# Designing an antibody against a RovC-like DNA-binding domain

The target is a T6SS transcription factor RovC-like DNA binding domain-containing protein from Sphingomonadaceae.

Target sequence: MAVAAISADPADPDSLNLDRIAPWLAVAIGREGREHAVLSDGWHHIRIDIEEGRLTGQQAVLLHFRLQGILSSQRRLLPLRRFLDLCRRRQFSRSLFPPDPQIARLVDMLRVHDALGQGASQRDIGAALFGDARVAQDWTGSSDSLRSRVRRLVREAGCMARGGWRQLMGRRG

Starting Fv, with VH and VL each numbered sequentially: VH: EVKLEESGGGLVQPGGSMKLSCAASGFTFSRFLMDWVRQSPEKGLEWVAEILIALNNYAIHYAESVKGRFTVSRDDSKSSVYLQMNSLRAEDTGIYYCSGNNLYYWGQGTLVTVSA VL: QVVLTQSPGIMSASPGEKVTITCSASSSVNSMYWFQQKPGTSPKLWIYSTSKLKSGVPARFRGSGSGTSYSLTISRMEAEDAATYYCQQYYGNRITFGGGTKLEIK

The two are predicted to dock like this:
Amino acid sequence: MAVAAISADPADPDSLNLDRIAPWLAVAIGREGREHAVLSDGWHHIRIDIEEGRLTGQQAVLLHFRLQGILSSQRRLLPLRRFLDLCRRRQFSRSLFPPDPQIARLVDMLRVHDALGQGASQRDIGAALFGDARVAQDWTGSSDSLRSRVRRLVREAGCMARGGWRQLMGRRG
Amino acid sequence: EVKLEESGGGLVQPGGSMKLSCAASGFTFSRFLMDWVRQSPEKGLEWVAEILIALNNYAIHYAESVKGRFTVSRDDSKSSVYLQMNSLRAEDTGIYYCSGNNLYYWGQGTLVTVSA
Amino acid sequence: QVVLTQSPGIMSASPGEKVTITCSASSSVNSMYWFQQKPGTSPKLWIYSTSKLKSGVPARFRGSGSGTSYSLTISRMEAEDAATYYCQQYYGNRITFGGGTKLEIK
């Protein structure tokens, strides 16, 4: 999210003391001297781009958040909430960071690839991914059966092993 | 207590050189950007130069009126900032202040007089 | 570069008078800072972010403005308020000051 960072009296209760965010802060300097910051605990990330002023080299700043337009402002509320919660709680609020479903799918395909390399059957793979009980109940069916889901994963993992991973890694969406 | 103390001012002839020093105490010097600001009766307060911190790769900016003639530097191990002034002109005459934390802290100033 | 023009250059006020000092910018700026300087001393930050008083500044001071027009107001002049006041701004990380307003007590 984009902000202006204006020099402030450290005694101002609305100011951000830079020591409060220092444990998570990494700053990169652009060509025009613009600061680009990432706040991270290794798992969660908040990007802050300084459009005016600077975040570094001072004790305290006032942040000016720019919200304009109905749709654009709605998309900026979640990053703003993540940041304000981090400042208040001194930890990342996990509920504000939904999982990436593409990462879960990639993990499943890696597990399928490893299992195929060890000689596992498609039913064995289904049990490993979905559990024995579900495989016993849902393995066969008319449409979208577990067998059909596992067969698709095996096909995709095979494609991935033969070089398809380059195309998958390029289609981050 | 934050303290900034400038030194090295005095009388110098046009075309001469002079080096100002500023010693800082009472704060973690390496975390704060530093500025030089000068003051004359004719122009009042005039920003001269700034030097940022290690995180900014010690980036430096100069006022157009001094660019190419003045060099700012800092030594974090000595909590000090310096201003090397070359090719001095009469219009460089004034009180030179060391300032820190984006103009939040100020020293008492040191007088530089450039006169034949 | 943004040029700041202060008005008036010099003024006097009696105790209890309302004082207004103006600062005009050559192009639009986002915020204004004000410094107070007494003879023989260095400048002190007085007002930041247009309207915020630095800690320890009396409540009789007020800063206001937007765009190209900014002001510092003292609701009731006191003898200790006699000083020179400078406006200051940032633009593209460049710092410029106004020419100053010398405020005297009658």
């Amino acid at each position: 999210m984009a902000v202006a960072a204006i020099s402030a009296d450290p005694a101002d209760p609305d100011s951000l003391n830079l020591d409060r965010i220092a444990p998570w802060l990494a700053v990169a300097i652009g060509r025009e001297g613009r600061e680009h910051a990432v706040l991270s605990d290794g798992w969660h990330h908040i990007r802050i781009d300084i459009e005016e002023g600077r975040l570094t080299g001072q004790q305290a700043v006032l942040l000016h958040f720019r919200l304009q337009g109905i749709l654009s402002s709605q998309r900026r509320l979640l990053p703003l909430r993540r940041f304000l919660d981090l400042c208040r709680r001194r930890q990342f609020s996990r509920s504000l960071f939904p999982p990436d479903p593409q990462i879960a799918r990639l993990v499943d395909m890696l597990r399928v690839h490893d299992a195929l390399g060890q000689g596992a059957s498609q039913r064995d793979i289904g049990a490993a991914l979905f559990g024995d009980a579900r495989v016993a109940q849902d393995w066969t069916g008319s449409s979208d059966s577990l067998r059909s889901r596992v067969r698709r994963l095996v096909r995709e993992a095979g494609c991935m092993a033969r070089g398809g991973w380059r195309q998958l890694m390029g289609r981050r969406g | 207590e934050v303290k900034l103390e400038e030194s090295g001012g005095g009388l110098v002839q046009p075309g001469g050189s002079m080096k100002l020093s500023c010693a800082a105490s009472g704060f973690t010097f390496s975390r704060f950007l530093m500025d030089w600001v000068r003051q004359s009766p004719e122009k009042g307060l005039e920003w001269v130069a700034e030097i940022l911190i290690a995180l900014n790769n010690y980036a430096i900016h100069y006022a157009e009126s001094v660019k190419g003639r003045f060099t700012v530097s800092r030594d974090d191990s000595k909590s000090s900032v310096y201003l090397q002034m070359n090719s001095l002109r009469a219009e460089d005459t004034g009180i030179y202040y060391c300032s820190g934390n984006n103009l939040y802290y100020w020293g008492q100033g040191t007088l530089v007089t450039v006169s034949a | 570069q943004v040029v700041l023009t202060q008005s008036p250059g010099i003024m006097s006020a009696s105790p209890g008078e309302k004082v207004t000092i103006t600062c005009s910018a050559s192009s639009s700026v986002n915020s204004m800072y004000w410094f107070q300087q007494k003879p023989g001393t260095s400048p002190k930050l007085w007002i930041y972010s247009t309207s915020k008083l630095k800690s320890g500044v009396p409540a009789r001071f007020r800063g206001s403005g937007s765009g190209t027009s900014y002001s510092l107001t003292i609701s009731r002049m006191e003898a200790e308020d006699a000083a020179t006041y400078y406006c200051q701004q940032y633009y593209g990380n460049r710092i410029t000051f106004g020419g100053g307003t010398k405020l005297e007590i009658k």

Every structure and outcome here comes from computation, with nothing measured in an assay.

## CDR-H3 and CDR-L1

VH N102 only grazes the target's S7, R54 and Q58, and VL S31 hardly reaches its I6. What follows from N to S at VH position 102 and S to V at VL position 31?

The pair is predicted to bind more tightly and becomes the working design. VH S102 hydrogen-bonds to S7 and Q58, VL V31 rests against I6, and VL Y90 gains contact with the target's R54. A compact polar group and an added hydrophobic contact may both help.

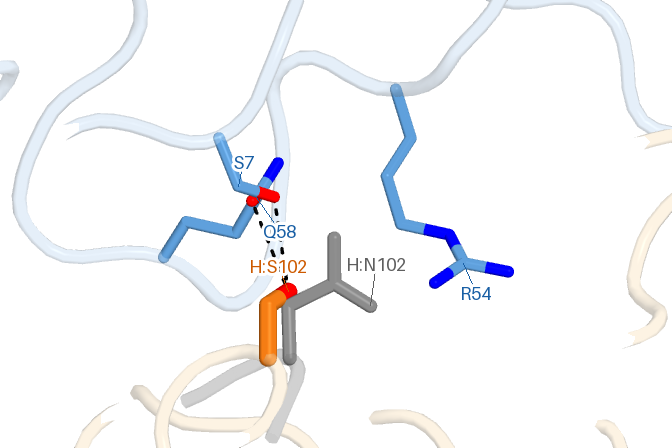
N to S at VH position 102 beside the target's S7, R54 and Q58, with the old side chain gray, the new one orange and target residues blue. Here and below, any dashes link polar atoms that lie close in one sampled model; some don't hold up in repeat predictions, and the text doesn't count them.

## CDR-H1 and CDR-H2

VH F32 lies against the target's Q58 and Q59, and VH L55 against its V27 and T56. What if VH takes F to A at position 32 and L to F at position 55?

This ranks far lower than the working design. No reliable binding arrangement emerges, so there are no new contacts to read. Losing one ring or accommodating the other could be responsible.

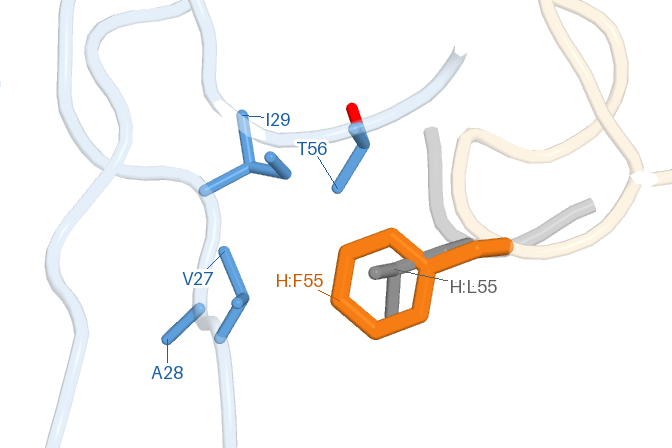
L to F at VH position 55, with the target's V27, A28, I29 and T56.

Next to VH L55, VH N56 hydrogen-bonds to the target's E35 and T56. How does the loop take L to M at position 55 with N to Y at position 56?

The design scores far below the working one, and its placement on the target is uncertain. A bulky tyrosine may be unable to reproduce the small amide's bonds.

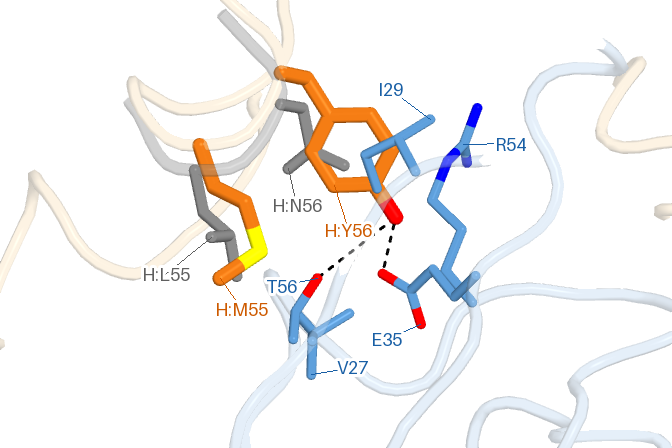
N to Y at VH position 56 and L to M at VH position 55, with the target's V27, I29, E35, R54 and T56.

VH L33 touches the target's R54 and G57, sharing a backbone hydrogen bond with G57, while VL K52 forms a salt bridge with its D12 and touches its L62. What comes of L to R at VH position 33 and K to Y at VL position 52?

Binding is predicted to be weaker. VH R33 keeps the backbone bond but brings a positive charge close to R54, and VL Y52 keeps L62 but loses the salt bridge. Both electrostatic changes plausibly count against it.

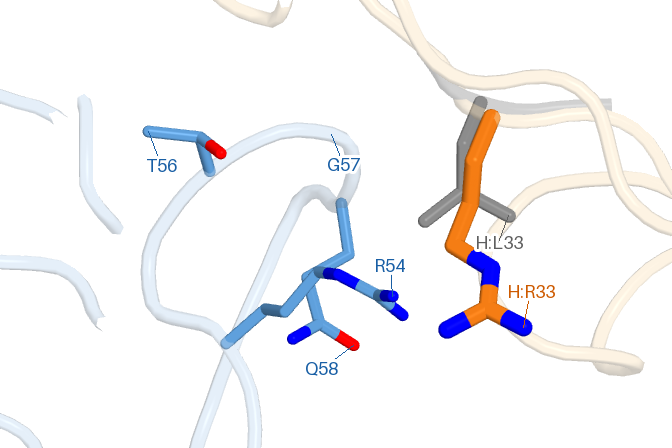
L to R at VH position 33, with the target's R54, T56, G57 and Q58.

VH I53 also leans on the target's G57, like VH L33. What about L to V at position 33 and I to D at position 53?

The result ranks lower. Both new residues still meet G57, but valine falls short of R54, and VH L55 loses the target's V27. Less hydrophobic coverage is a likely cost.

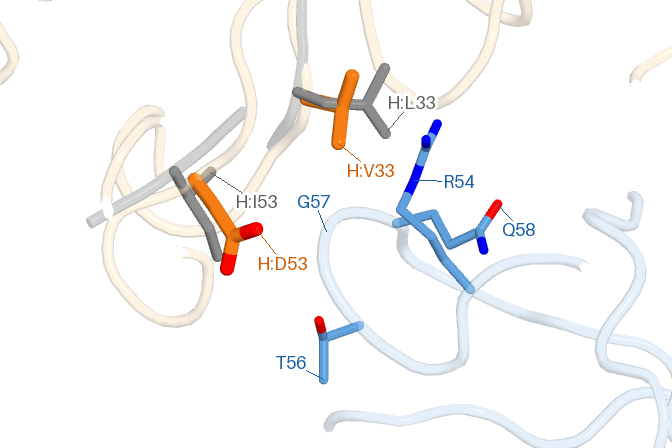
L to V at VH position 33 and I to D at VH position 53, with the target's R54, T56, G57 and Q58.

## Around the target's N-terminal strand and loop

VH S102 bonds to the target's S7 and Q58. VL Y48, a framework residue, covers its A8, D9 and D12 and hydrogen-bonds to D12. Where do S to T at VH position 102 and Y to N at VL position 48 lead?

They score below the working design. Threonine keeps the bond to Q58 but not the one to S7, and asparagine only skims the loop that the ring covered. Either loss could matter.

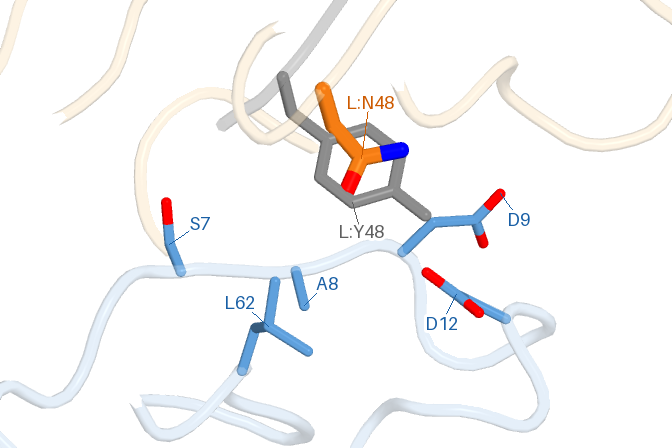
Y to N at VL position 48, with the target's S7, A8, D9, D12 and L62.

VL V31 sits against the target's I6, whereas VL R94 has no lasting target contact. What happens in VL with V to S at position 31 and R to L at position 94?

This design is predicted to bind more weakly. Serine scarcely reaches I6, leucine finds no steady partner, and VH S102 loses its bond to the target's S7. The lost hydrophobic contact offers a simple explanation, though an indirect effect of leucine is possible.

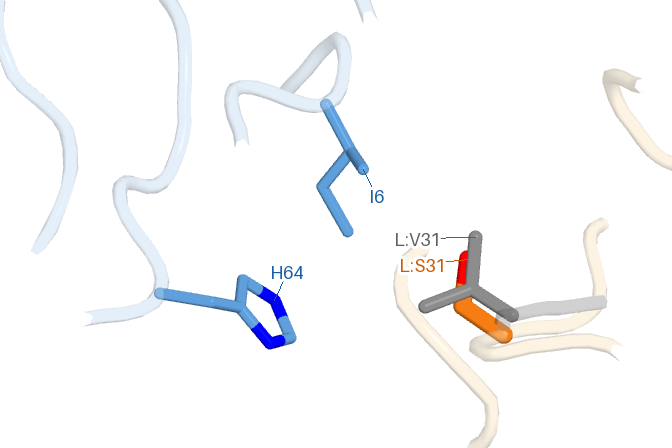
V to S at VL position 31, with the target's I6 and H64.

VH N56 bonds to the target's E35 and T56, and VL S49 to its H64. How do N to E at VH position 56 and S to Q at VL position 49 fare?

They rank far lower, with no dependable model of the complex. Glutamate might be repelled by E35, and glutamine might be too long for its space, but neither idea can be checked against contacts.

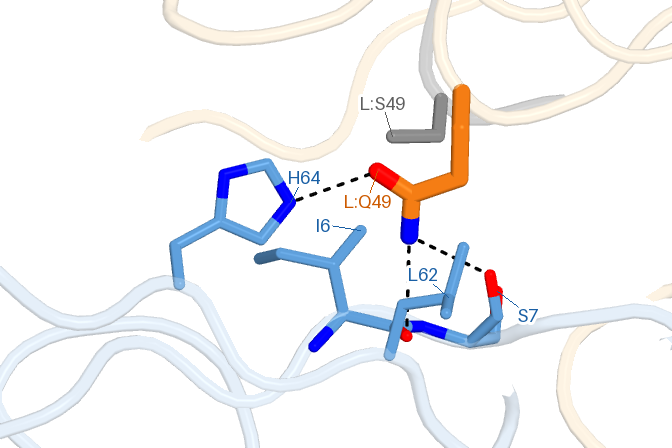
S to Q at VL position 49, with the target's I6, S7, L62 and H64.

VH I53 meets the target's G57, and VL V31 its I6. What is the effect of I to M at VH position 53 with V to S at VL position 31?

The combination scores below the working design. Methionine reaches the target's T56 as well as G57, but VH L55 and N56 lose contacts with T56, and serine again nearly lets go of I6. Two lower-ranking designs now share this serine, which suggests that valine is useful.

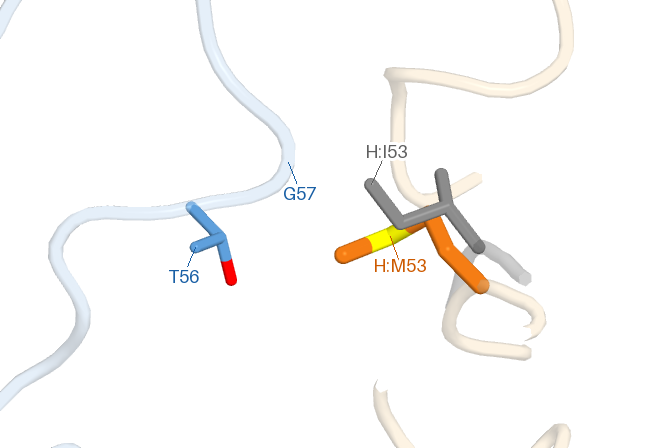
I to M at VH position 53, with the target's T56 and G57.

VL Y48 and S49 hydrogen-bond to the target's D12 and H64, respectively. What results from Y to F at position 48 and S to A at position 49?

Tighter binding is predicted, and both mutations join the working design. Phenylalanine still covers the target's A8, D9 and D12, while alanine brushes its I6 and L62. Both hydrogen bonds are gone, so the contacts do not readily explain the gain. Perhaps those bonds did not repay the cost of stripping water from the hydroxyls.

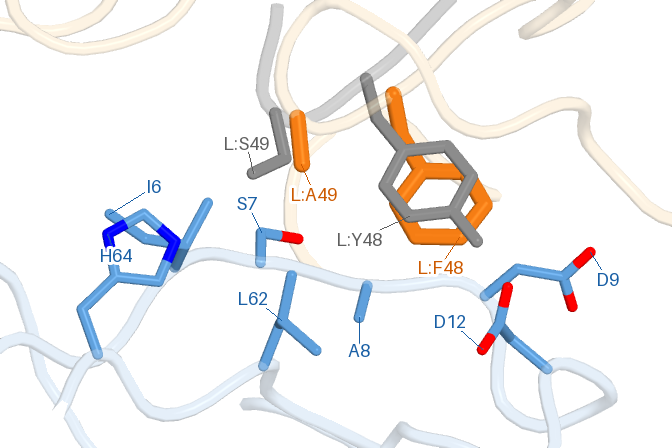
Y to F at VL position 48 and S to A at VL position 49, with the target's I6, S7, A8, D9, D12, L62 and H64.

## The VH loops and CDR-L2

VH L33 contacts the target's R54 and G57, and VH Y104 its D9 and P10. What do L to I at position 33 and Y to H at position 104 do?

The design ranks about level with the working one, which stays as it is. Isoleucine preserves leucine's contacts, and histidine shifts to the target's A8. Similar hydrophobic bulk at 33 and another ring at 104 appear to be tolerated.

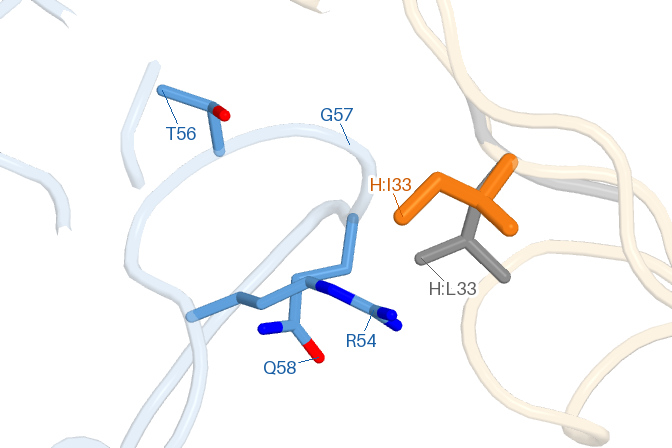
L to I at VH position 33, with the target's R54, T56, G57 and Q58.

VL F48 spans the target's A8, D9 and D12, and VL L53 just grazes its D9. How does VL respond to F to I at position 48 and L to P at position 53?

Predicted binding weakens. Isoleucine misses D12, and proline makes no steady contact. A flat ring may cover this loop better, although proline could also disturb the backbone.

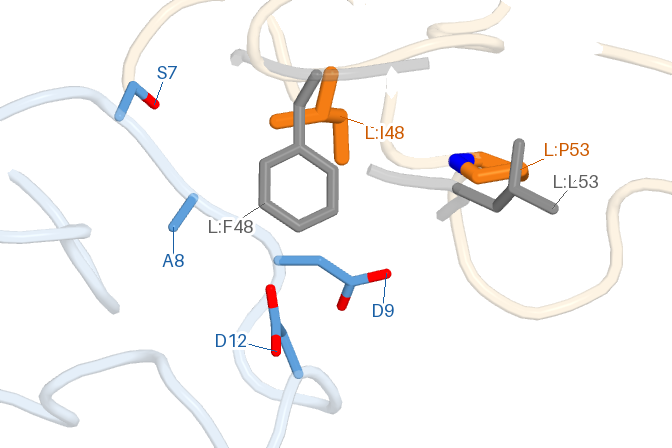
F to I at VL position 48 and L to P at VL position 53, with the target's S7, A8, D9 and D12.

VH L55 now lies against the target's V27 and I29, and VH Y104 against its D9 and P10. What about L to I at position 55 and Y to P at position 104?

These score below the working design. Isoleucine keeps V27 and trades I29 for T56, while proline loses hold of the target. The missing ring seems the likelier cause, though it is not tested alone.

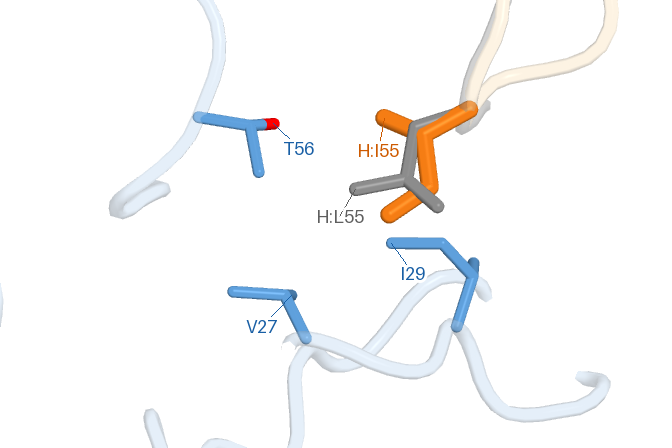
L to I at VH position 55, with the target's V27, I29 and T56.

VH L52 rests on the target's R54, and VL K54 makes only glancing contact with its D9. What follows from L to N at VH position 52 and K to A at VL position 54?

The pair ranks higher and is carried into the working design. VH N52 hydrogen-bonds to the target's T56, and VH N56 gains a bond to its E35 and a contact with its I29. VL A54 remains peripheral. A better polar fit for CDR-H2 is a plausible reason, but alanine may share the credit.

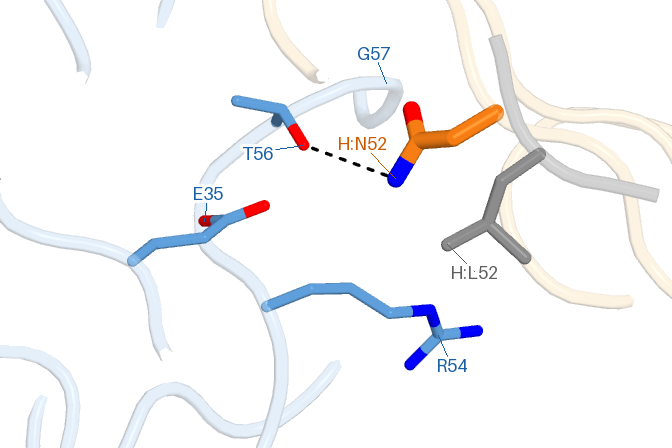
L to N at VH position 52, with the target's E35, R54, T56 and G57.

## Around the target's V27, G57 and S7

VH F32 still touches the target's Q58 and Q59, and VH L55 its V27 and T56. In this updated setting, how do F to A at position 32 and L to F at position 55 fare?

Binding is again predicted to be far weaker, and this time the contacts can be read. VH F55 retains V27 and T56, whereas A32 leaves both glutamines and merely grazes the target's G57. That points toward the lost ring at 32, without proving it.

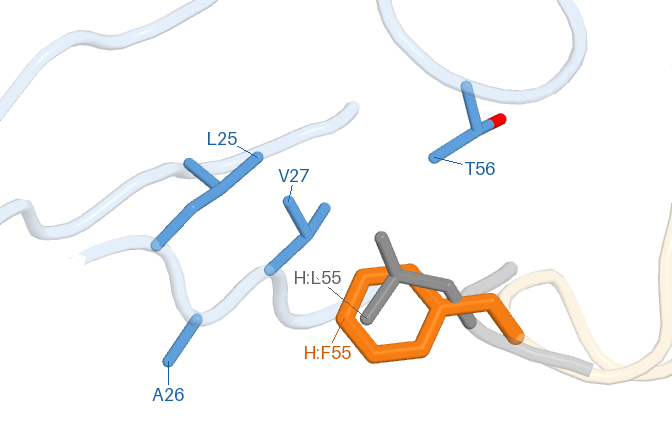
L to F at VH position 55, with the target's L25, A26, V27 and T56.

VH L55 contacts the target's V27 and T56, while VL Y33 touches its S7 and bonds to that residue's backbone. What comes of L to M at VH position 55 and Y to F at VL position 33?

The two designs rank about the same, and the working one is kept. Methionine adds the target's L25, and phenylalanine gives up the hydrogen bond but touches I6 and S7. Methionine's apparent fit here casts suspicion on tyrosine at VH position 56 in the earlier pairing.

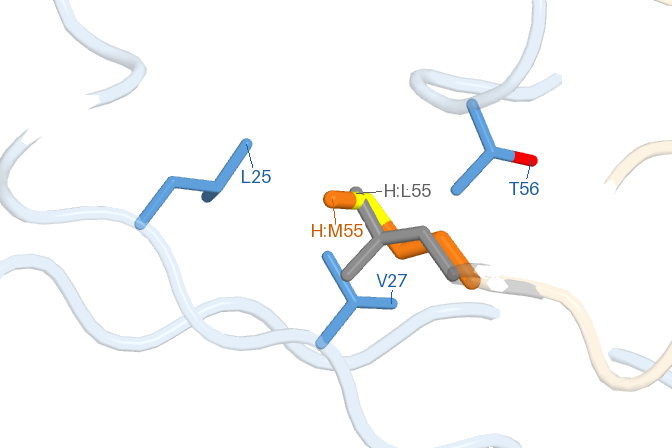
L to M at VH position 55, with the target's L25, V27 and T56.

VH L33 lies against the target's R54 and G57, and the backbone of VL G92 bonds to its E52. What happens with L to S at VH position 33 and G to H at VL position 92?

This scores below the working design. Serine keeps the backbone bond to G57 and adds hydrogen bonds to R54 and G57, but histidine loses E52. The new bonds may not make up for the lost hydrophobic bulk or the lost glycine contact.

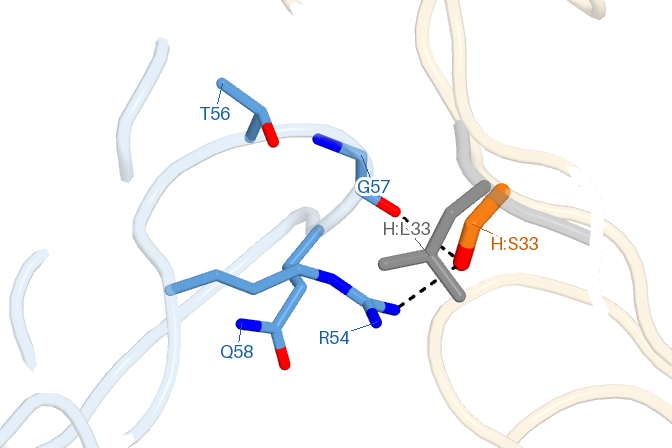
L to S at VH position 33, with the target's R54, T56, G57 and Q58.

## What the target wants from a binder

The best design carries VH N52 and S102 with VL V31, F48, A49 and A54. It ranks far higher than the start, with a confidently modelled interface.

Final sequence: VH: EVKLEESGGGLVQPGGSMKLSCAASGFTFSRFLMDWVRQSPEKGLEWVAEINIALNNYAIHYAESVKGRFTVSRDDSKSSVYLQMNSLRAEDTGIYYCSGNSLYYWGQGTLVTVSA VL: QVVLTQSPGIMSASPGEKVTITCSASSSVNVMYWFQQKPGTSPKLWIFATSKLASGVPARFRGSGSGTSYSLTISRMEAEDAATYYCQQYYGNRITFGGGTKLEIK

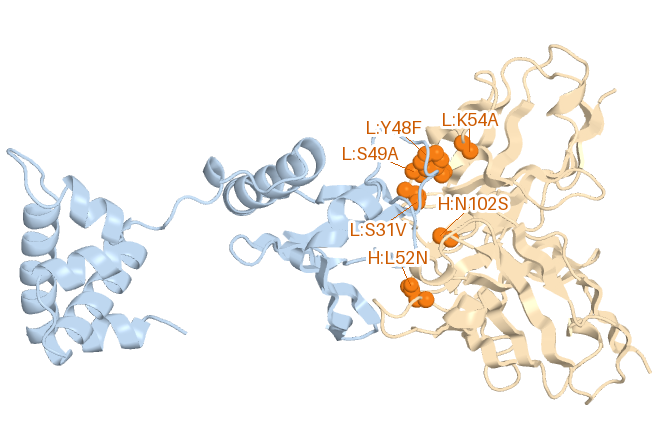
The whole final complex, with the target pale blue, the binder pale orange and side chains that differ from the start as orange spheres.

Because mutations came in pairs, preferences at single positions are inferences. Along the target's R54 to Q59 loop, the predictions favor a ring at VH 32, leucine or isoleucine at VH 33, isoleucine at VH 53 and serine at VH 102. Asparagines at VH 52 and 56 suit the target's T56 and E35, while leucine or methionine at VH 55 covers its V27.

Along the target's I6 to D12 stretch, they favor valine at VL 31, rings at VL 33, VL 48 and VH 104, and a small residue at VL 49. The best design also keeps salt bridges from VH R31, VH E50 and VL K52 to the target's D19, R54 and D12, respectively, and a backbone bond from VL G92 to its E52.

The predictions argue against a positive charge at VH 33, bulky or acidic residues at VH 56, proline at VH 104, and stripping the rings from VH 32 or VL 48. They do not reward every hydrogen bond: a side chain's size and fit appear to matter at least as much.